# Shaping a minibinder for a putative bacterial transcriptional regulator

The starting design is an 84-residue minibinder that rests mainly its second and third helices against its target, a putative transcriptional regulator from bacteria.

Target sequence: MQTLTSAQVTDLKAKLFRGFADPSRLSILNALRKGSLTVGKIVKATNLSQSNASNHLACLRDCGLVTRSQKGNFVYYQLSDERVAALLNLADELLADSAKGVYECTRYEVSETEK

Starting design: SPPSSSPAGRARKRRRLSELLDRMKSIVREASGGAVDTSRMMTANELYAYPDRLPPEQREEFLALYDAGEEVEDELIKDEAAAQ

The predicted pose of the binder on its target:
Amino acid sequence: MQTLTSAQVTDLKAKLFRGFADPSRLSILNALRKGSLTVGKIVKATNLSQSNASNHLACLRDCGLVTRSQKGNFVYYQLSDERVAALLNLADELLADSAKGVYECTRYEVSETEK
Amino acid sequence: SPPSSSPAGRARKRRRLSELLDRMKSIVREASGGAVDTSRMMTANELYAYPDRLPPEQREEFLALYDAGEEVEDELIKDEAAAQ
Repeated sequence: MQTLTSAQVTDLKAKLFRGFADPSRLSILNALRKGSLTVGKIVKATNLSQSNASNHLACLRDCGLVTRSQKGNFVYYQLSDERVAALLNLADELLADSAKGVYECTRYEVSETEK
Repeated sequence: SPPSSSPAGRARKRRRLSELLDRMKSIVREASGGAVDTSRMMTANELYAYPDRLPPEQREEFLALYDAGEEVEDELIKDEAAAQ
């Protein structure tokens, strides 16, 4: 049985969240919360280009966050586990409860002085 | 007329899907000057690798056919589930 230090667990969690930490990948994951989709439907739902969607799906599959299955002549993608959806749900709940703090922490806000 | 989920309705959809796939194969064959052997391309997934290689006009036509094929396949999946 392997034991993990607190630092090792922290590093693994950081790697997991880096898999989520891309607006395009989050958009794909959000689209898949309702059920499986072909790449064509994912492109339409996310407004990503065909090649960008395909690259992100490959990354998500390599990270174990989505799987794919063939149904007839088309390939369908789906979330790999209900816990992926649960993490997205918890993020939504956190934002609903703490949106003011997140909103007010604007690191990239541009200050303008008008005269 | 028979419902779209009937055996006859499903057969019409399978024929339509086959026609759409054949047109996609024809586009790939024409764009490559016959260099690509499309007789072994069995699925829309295998054909979806080609849109970025097509000239713009043929790419637009290919993607429209792909979208139409997706819609037919989605309806077939629903119809087959309803028939169980």

From binder helix 2, Ala44 and Asn45 form backbone hydrogen bonds with target Asn73, while Tyr48 lies against target Val39 and Gln50. From helix 3, Asp67 and Asp74 form salt bridges with target Lys44 and Lys41, respectively, and Tyr66, Glu70 and Glu73 gather around target Phe74.

All structures and binding effects here are computed, and none has been tested experimentally. Residues belong to the binder unless marked as the target's.

## Trial 1

What does L21M do in helix 1?

Prediction: The design ranks higher, and Met21 is kept. Like leucine, it touches target Asn73, and Glu73 gains contact with target Gly72. The flexible methionine may fit this target loop better.

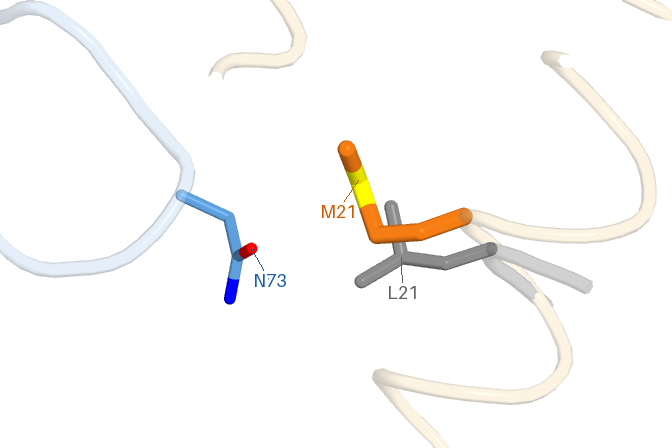
L21M beside target Asn73, with the old side chain gray, the new one orange and the target blue. These views use one predicted model apiece and draw its polar contacts as dashes; the discussion ignores those that don't recur across predictions.

## Trial 2

How does helix 2 respond to N45T+D52E?

Prediction: Binding is essentially unchanged in the model, and neither mutation is kept. Thr45 adds a hydrogen bond to the backbone of target Val75, and Glu52 adds bonds to target Gln50 and Ser51. These may merely repay the cost of displacing water.

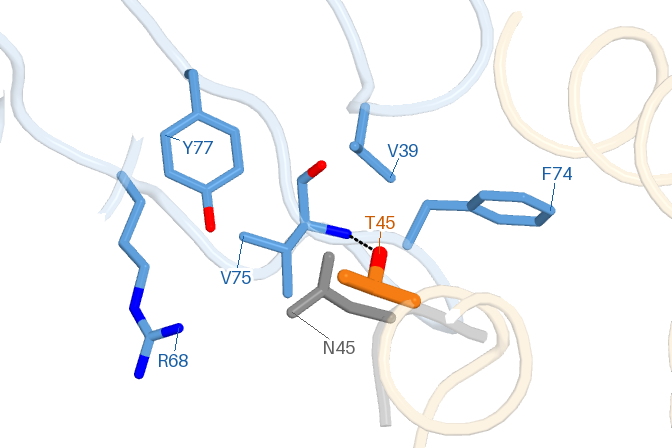
N45T with target Val39, Val75 and Tyr77.

## Trial 3

What follows from Y48Q+E73D, in helices 2 and 3?

Prediction: Expected binding is far weaker, and the pair is dropped. No reliable arrangement emerges. Tyr48 had covered target Val39, Gly40 and Gln50, while Glu73 hydrogen-bonded to target Asn73. Either the lost ring or the shortened acid could be responsible.

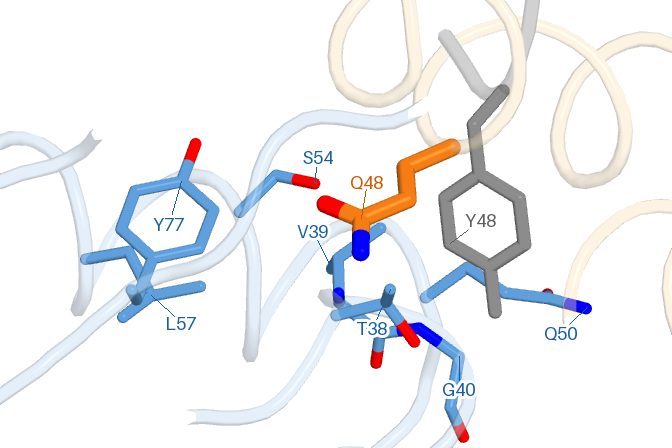
Y48Q overlaid on the earlier pose, near target Val39, Gly40 and Gln50.

## Trial 4

What if D67L makes a helix 3 site hydrophobic?

Prediction: The variant is predicted to bind more weakly, so Asp67 stays. Leucine touches target Gly40 but gives up the salt bridge to target Lys44, and Tyr48 and Tyr66 lose their contacts with that glycine. The new packing apparently cannot compensate.

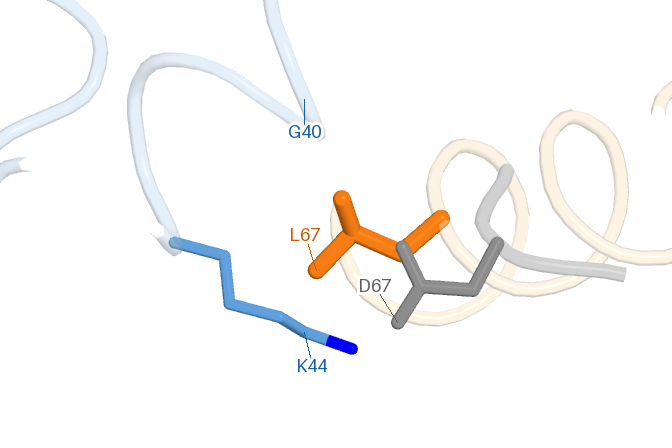
D67L with target Gly40 and Lys44.

## Trial 5

Does the charge introduced by N45D matter?

Prediction: Modeled binding is stronger, and Asp45 joins Met21. It still rests on target Val75 and now hydrogen-bonds to target Tyr77, plausibly because a carboxylate is a good acceptor. Elsewhere, Tyr66 bonds to the backbone of target Gly40, and Glu70 trades a backbone bond with target Lys41 for a salt bridge.

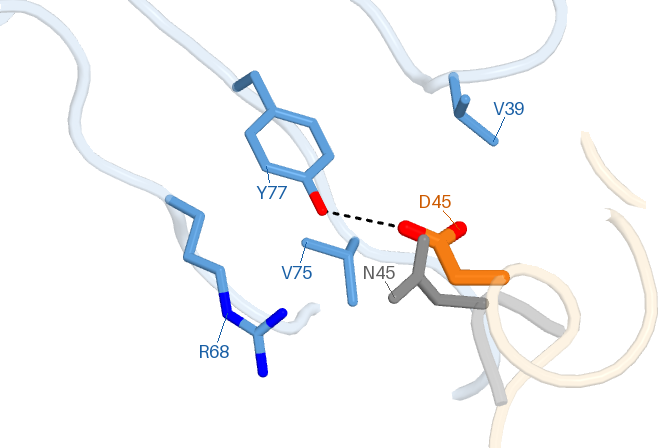
N45D with target Arg68, Val75 and Tyr77.

## Trial 6

How does Y48V fare in helix 2?

Prediction: It ranks far lower and is discarded. The binder cannot be placed with confidence. Valine is hydrophobic, but probably too short to span target Val39, Gly40, Val43 and Gln50 as tyrosine does.

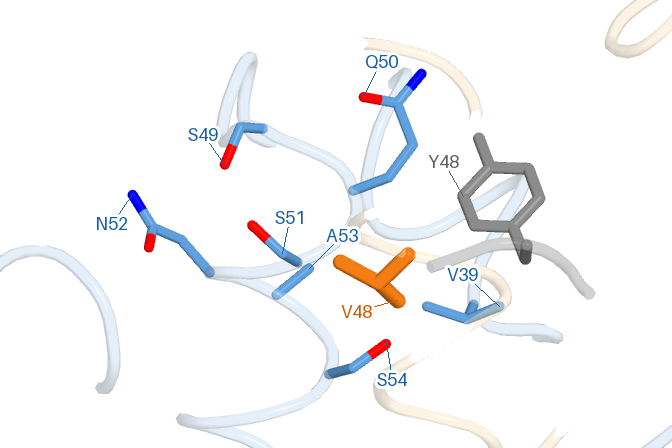
Y48V overlaid on the earlier pose, near target Val39 and Gln50.

## Trial 7

What about M42E, in the loop before helix 2?

Prediction: The ranking hardly moves, so Met42 remains. A glancing contact with target Asn73 becomes a backbone hydrogen bond. Perhaps offsetting this, Glu73 loses a bond to the same residue, and Glu70 loses its salt bridge to target Lys41.

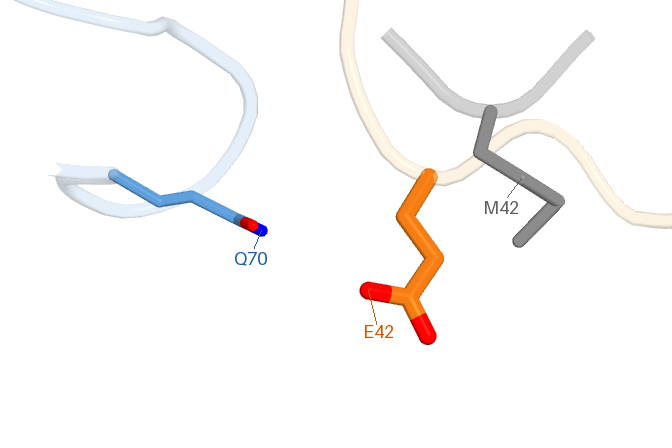
M42E with target Gln70.

## Trial 8

What does Y48Q do alone?

Prediction: Computed binding is much weaker, and Tyr48 stays. Glutamine leaves the tyrosine's patch for target Val75, the binder shifts, and Thr43 loses contact with target Gln70 and Asn73. The ring seems to help position the whole binder.

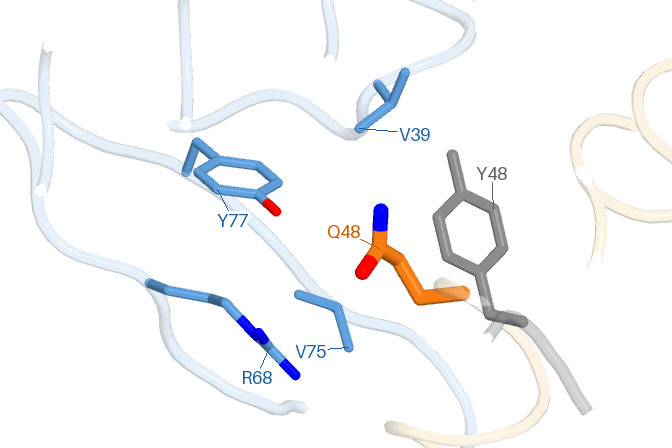
Y48Q near target Val39 and Val75, with the old binder overlaid on the new pose.

## Trial 9

Where does Y48N+D74Y land?

Prediction: It ranks far below the best design so far and is set aside. Asn48 only grazes target Val39, Gln50 and Val75. In helix 3, Tyr74 lacks the aspartate's salt bridge to target Lys41 and hydrogen bond to target Tyr76. Both mutations may contribute.

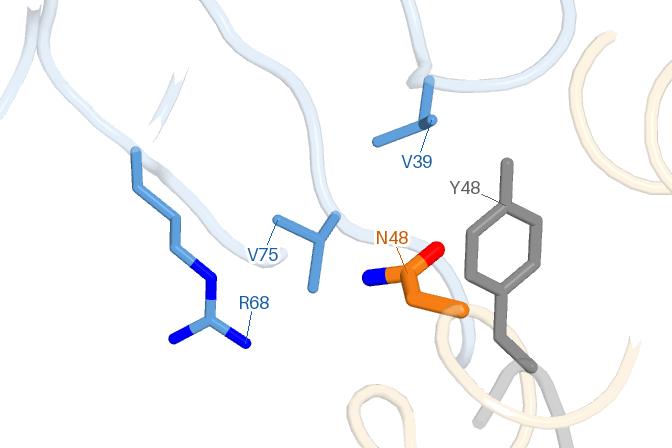
Y48N near target Val39 and Val75, with the old binder superimposed on the new pose.

## Trial 10

What happens when E70Q neutralizes a helix 3 acid?

Prediction: The design ranks about level, and Glu70 stays. Glutamine retains the hydrogen bond to target Thr38 and packing against target Lys41 and Phe74. Neighboring Glu71 takes over the salt bridge to that lysine, which may cover the loss.

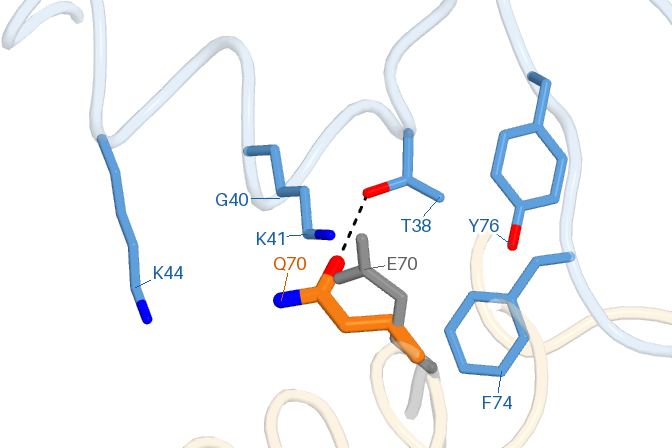
E70Q with target Thr38, Lys41 and Phe74.

## Trial 11

And E70R+D74N, on the same helix?

Prediction: This variant is predicted to bind far more weakly and is dropped. No dependable pose is found. Both acids had paired with target Lys41, so removing them and adding a positive charge plausibly turns attraction into repulsion.

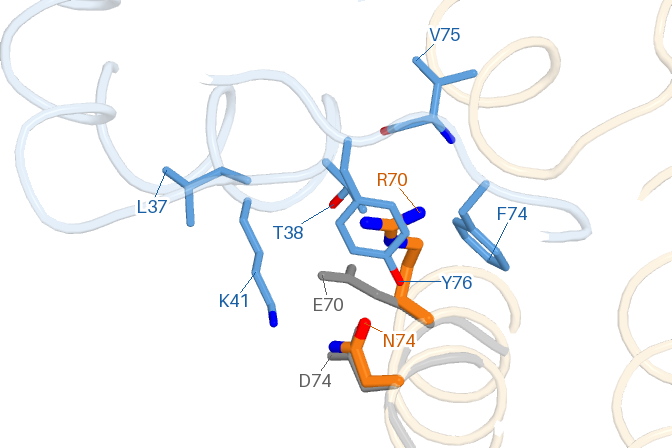
E70R+D74N overlaid on the earlier pose, near target Thr38, Lys41 and Tyr76.

## Trial 12

How does M21Y+Y48S compare?

Prediction: It ranks much lower, and neither mutation is kept. The binder's placement becomes uncertain. Serine is probably too small for the patch around target Val39, consistent with the other Tyr48 replacements. The effect of Tyr21, replacing a contact with target Asn73, cannot be separated.

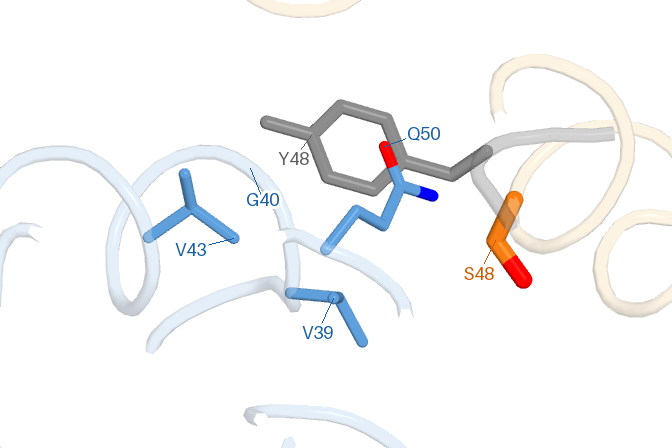
Y48S with target Val39, Gly40, Val43 and Gln50.

## Trial 13

What comes of adding a side chain to helix 3 with G69M?

Prediction: Expected binding is weaker, so Gly69 remains. Where glycine merely brushes target Phe74, methionine presses against it and target Asn73. However, Leu17 and Met21 lose that asparagine, and Glu70 loses packing against target Thr38, suggesting crowding.

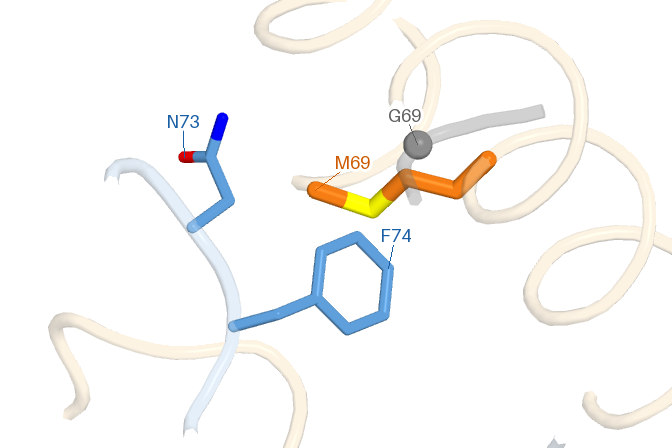
G69M with target Asn73 and Phe74.

## Trial 14

What do two earlier mutations do together in M42E+D52E?

Prediction: The pair is predicted to bind more tightly and is carried forward. Glu42 makes its backbone hydrogen bond to target Asn73, although Glu73 again loses a bond there. The longer Glu52 keeps the aspartate's bonds to target Ser51 and also reaches target Gln50. Neither mutation improved the ranking earlier, so the benefit may depend on context.

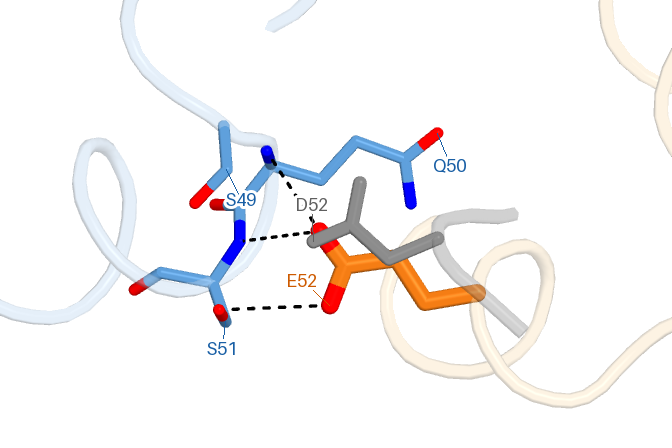
D52E with target Ser49, Gln50 and Ser51.

## Trial 15

What if D45L+E73L swaps two acids for leucines?

Prediction: Modeled binding is far weaker, and both acids stay. No convincing complex emerges. Asp45 and Glu73 had hydrogen-bonded to the target backbone at Val75 and Asn73, respectively. Leucine side chains cannot do this, which may explain the result.

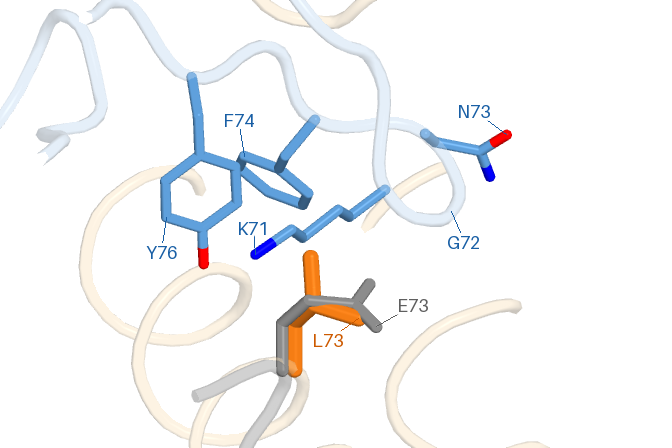
E73L with target Gly72, Asn73 and Phe74.

## Trial 16

How does P51F+E52D play out in helix 2?

Prediction: It ranks higher and becomes the best design so far. Pro51 had touched target Gln50, whereas Phe51 has no consistent partner on the target. The restored Asp52 keeps only a bond to target Ser51. These contacts do not explain the gain, though replacing proline might ease the helix.

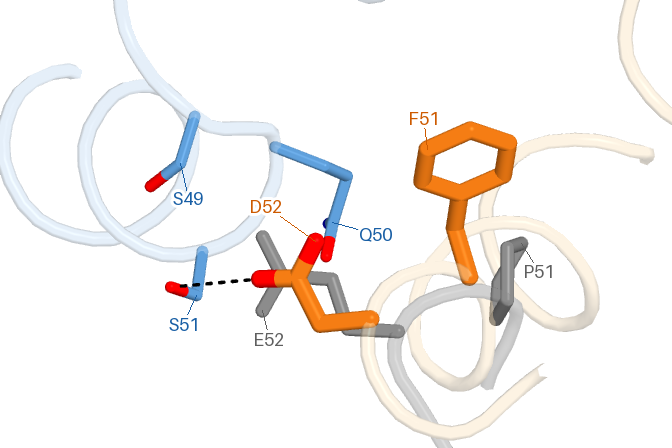
P51F+E52D with target Ser49, Gln50 and Ser51.

## Trial 17

What does an aromatic ring bring in E70F?

Prediction: The design ranks far lower, and Glu70 is retained. Phenylalanine lies against target Thr38, Lys41, Phe74 and Tyr76 but forfeits the glutamate's hydrogen bond and salt bridge. Asp74 and Ile77 also lose contacts with target Tyr76, and Glu42 its bond to target Asn73. Bulk seems a poor substitute for polar pairing here.

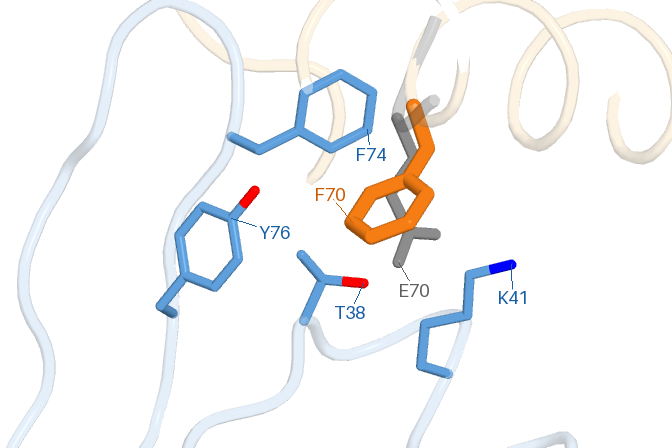
E70F with target Thr38, Lys41, Phe74 and Tyr76.

## What this target wants

The best design overall comes from trial 16. It carries L21M+M42E+N45D+P51F, ranks far above the start and has a confidently modeled interface.

Final design: SPPSSSPAGRARKRRRLSELMDRMKSIVREASGGAVDTSRMETADELYAYFDRLPPEQREEFLALYDAGEEVEDELIKDEAAAQ

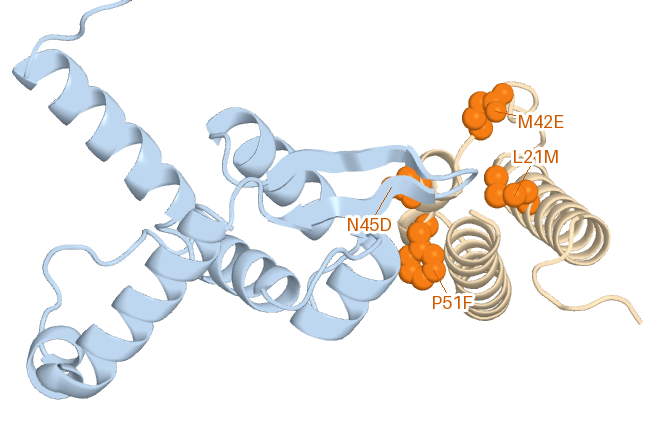
The final complex, with the target pale blue, the binder pale orange and side chains that differ from the start as orange spheres.

The predictions most consistently favor tyrosine at binder position 48, spread over target Val39, Gly40, Val43 and Gln50. Every variant replacing it ranks far lower, although no other aromatic residue is tried there.

They also favor an acidic face on helix 3, with Asp67 meeting target Lys44, and Glu70 and Asp74 meeting target Lys41. Position 70 tolerates glutamine, which preserves the bond to target Thr38. Around target Asn73 to Val75, flexible Met21, acidic Asp45 and tiny Gly69 are preferred, alongside the backbone bond from Ala44. Support for Glu42, Phe51, Glu73 and Asp74 comes only from paired mutations.

The predictions argue against shrinking Tyr48, adding bulk at position 69, or trading the interface acids for hydrophobic side chains, even when that adds packing.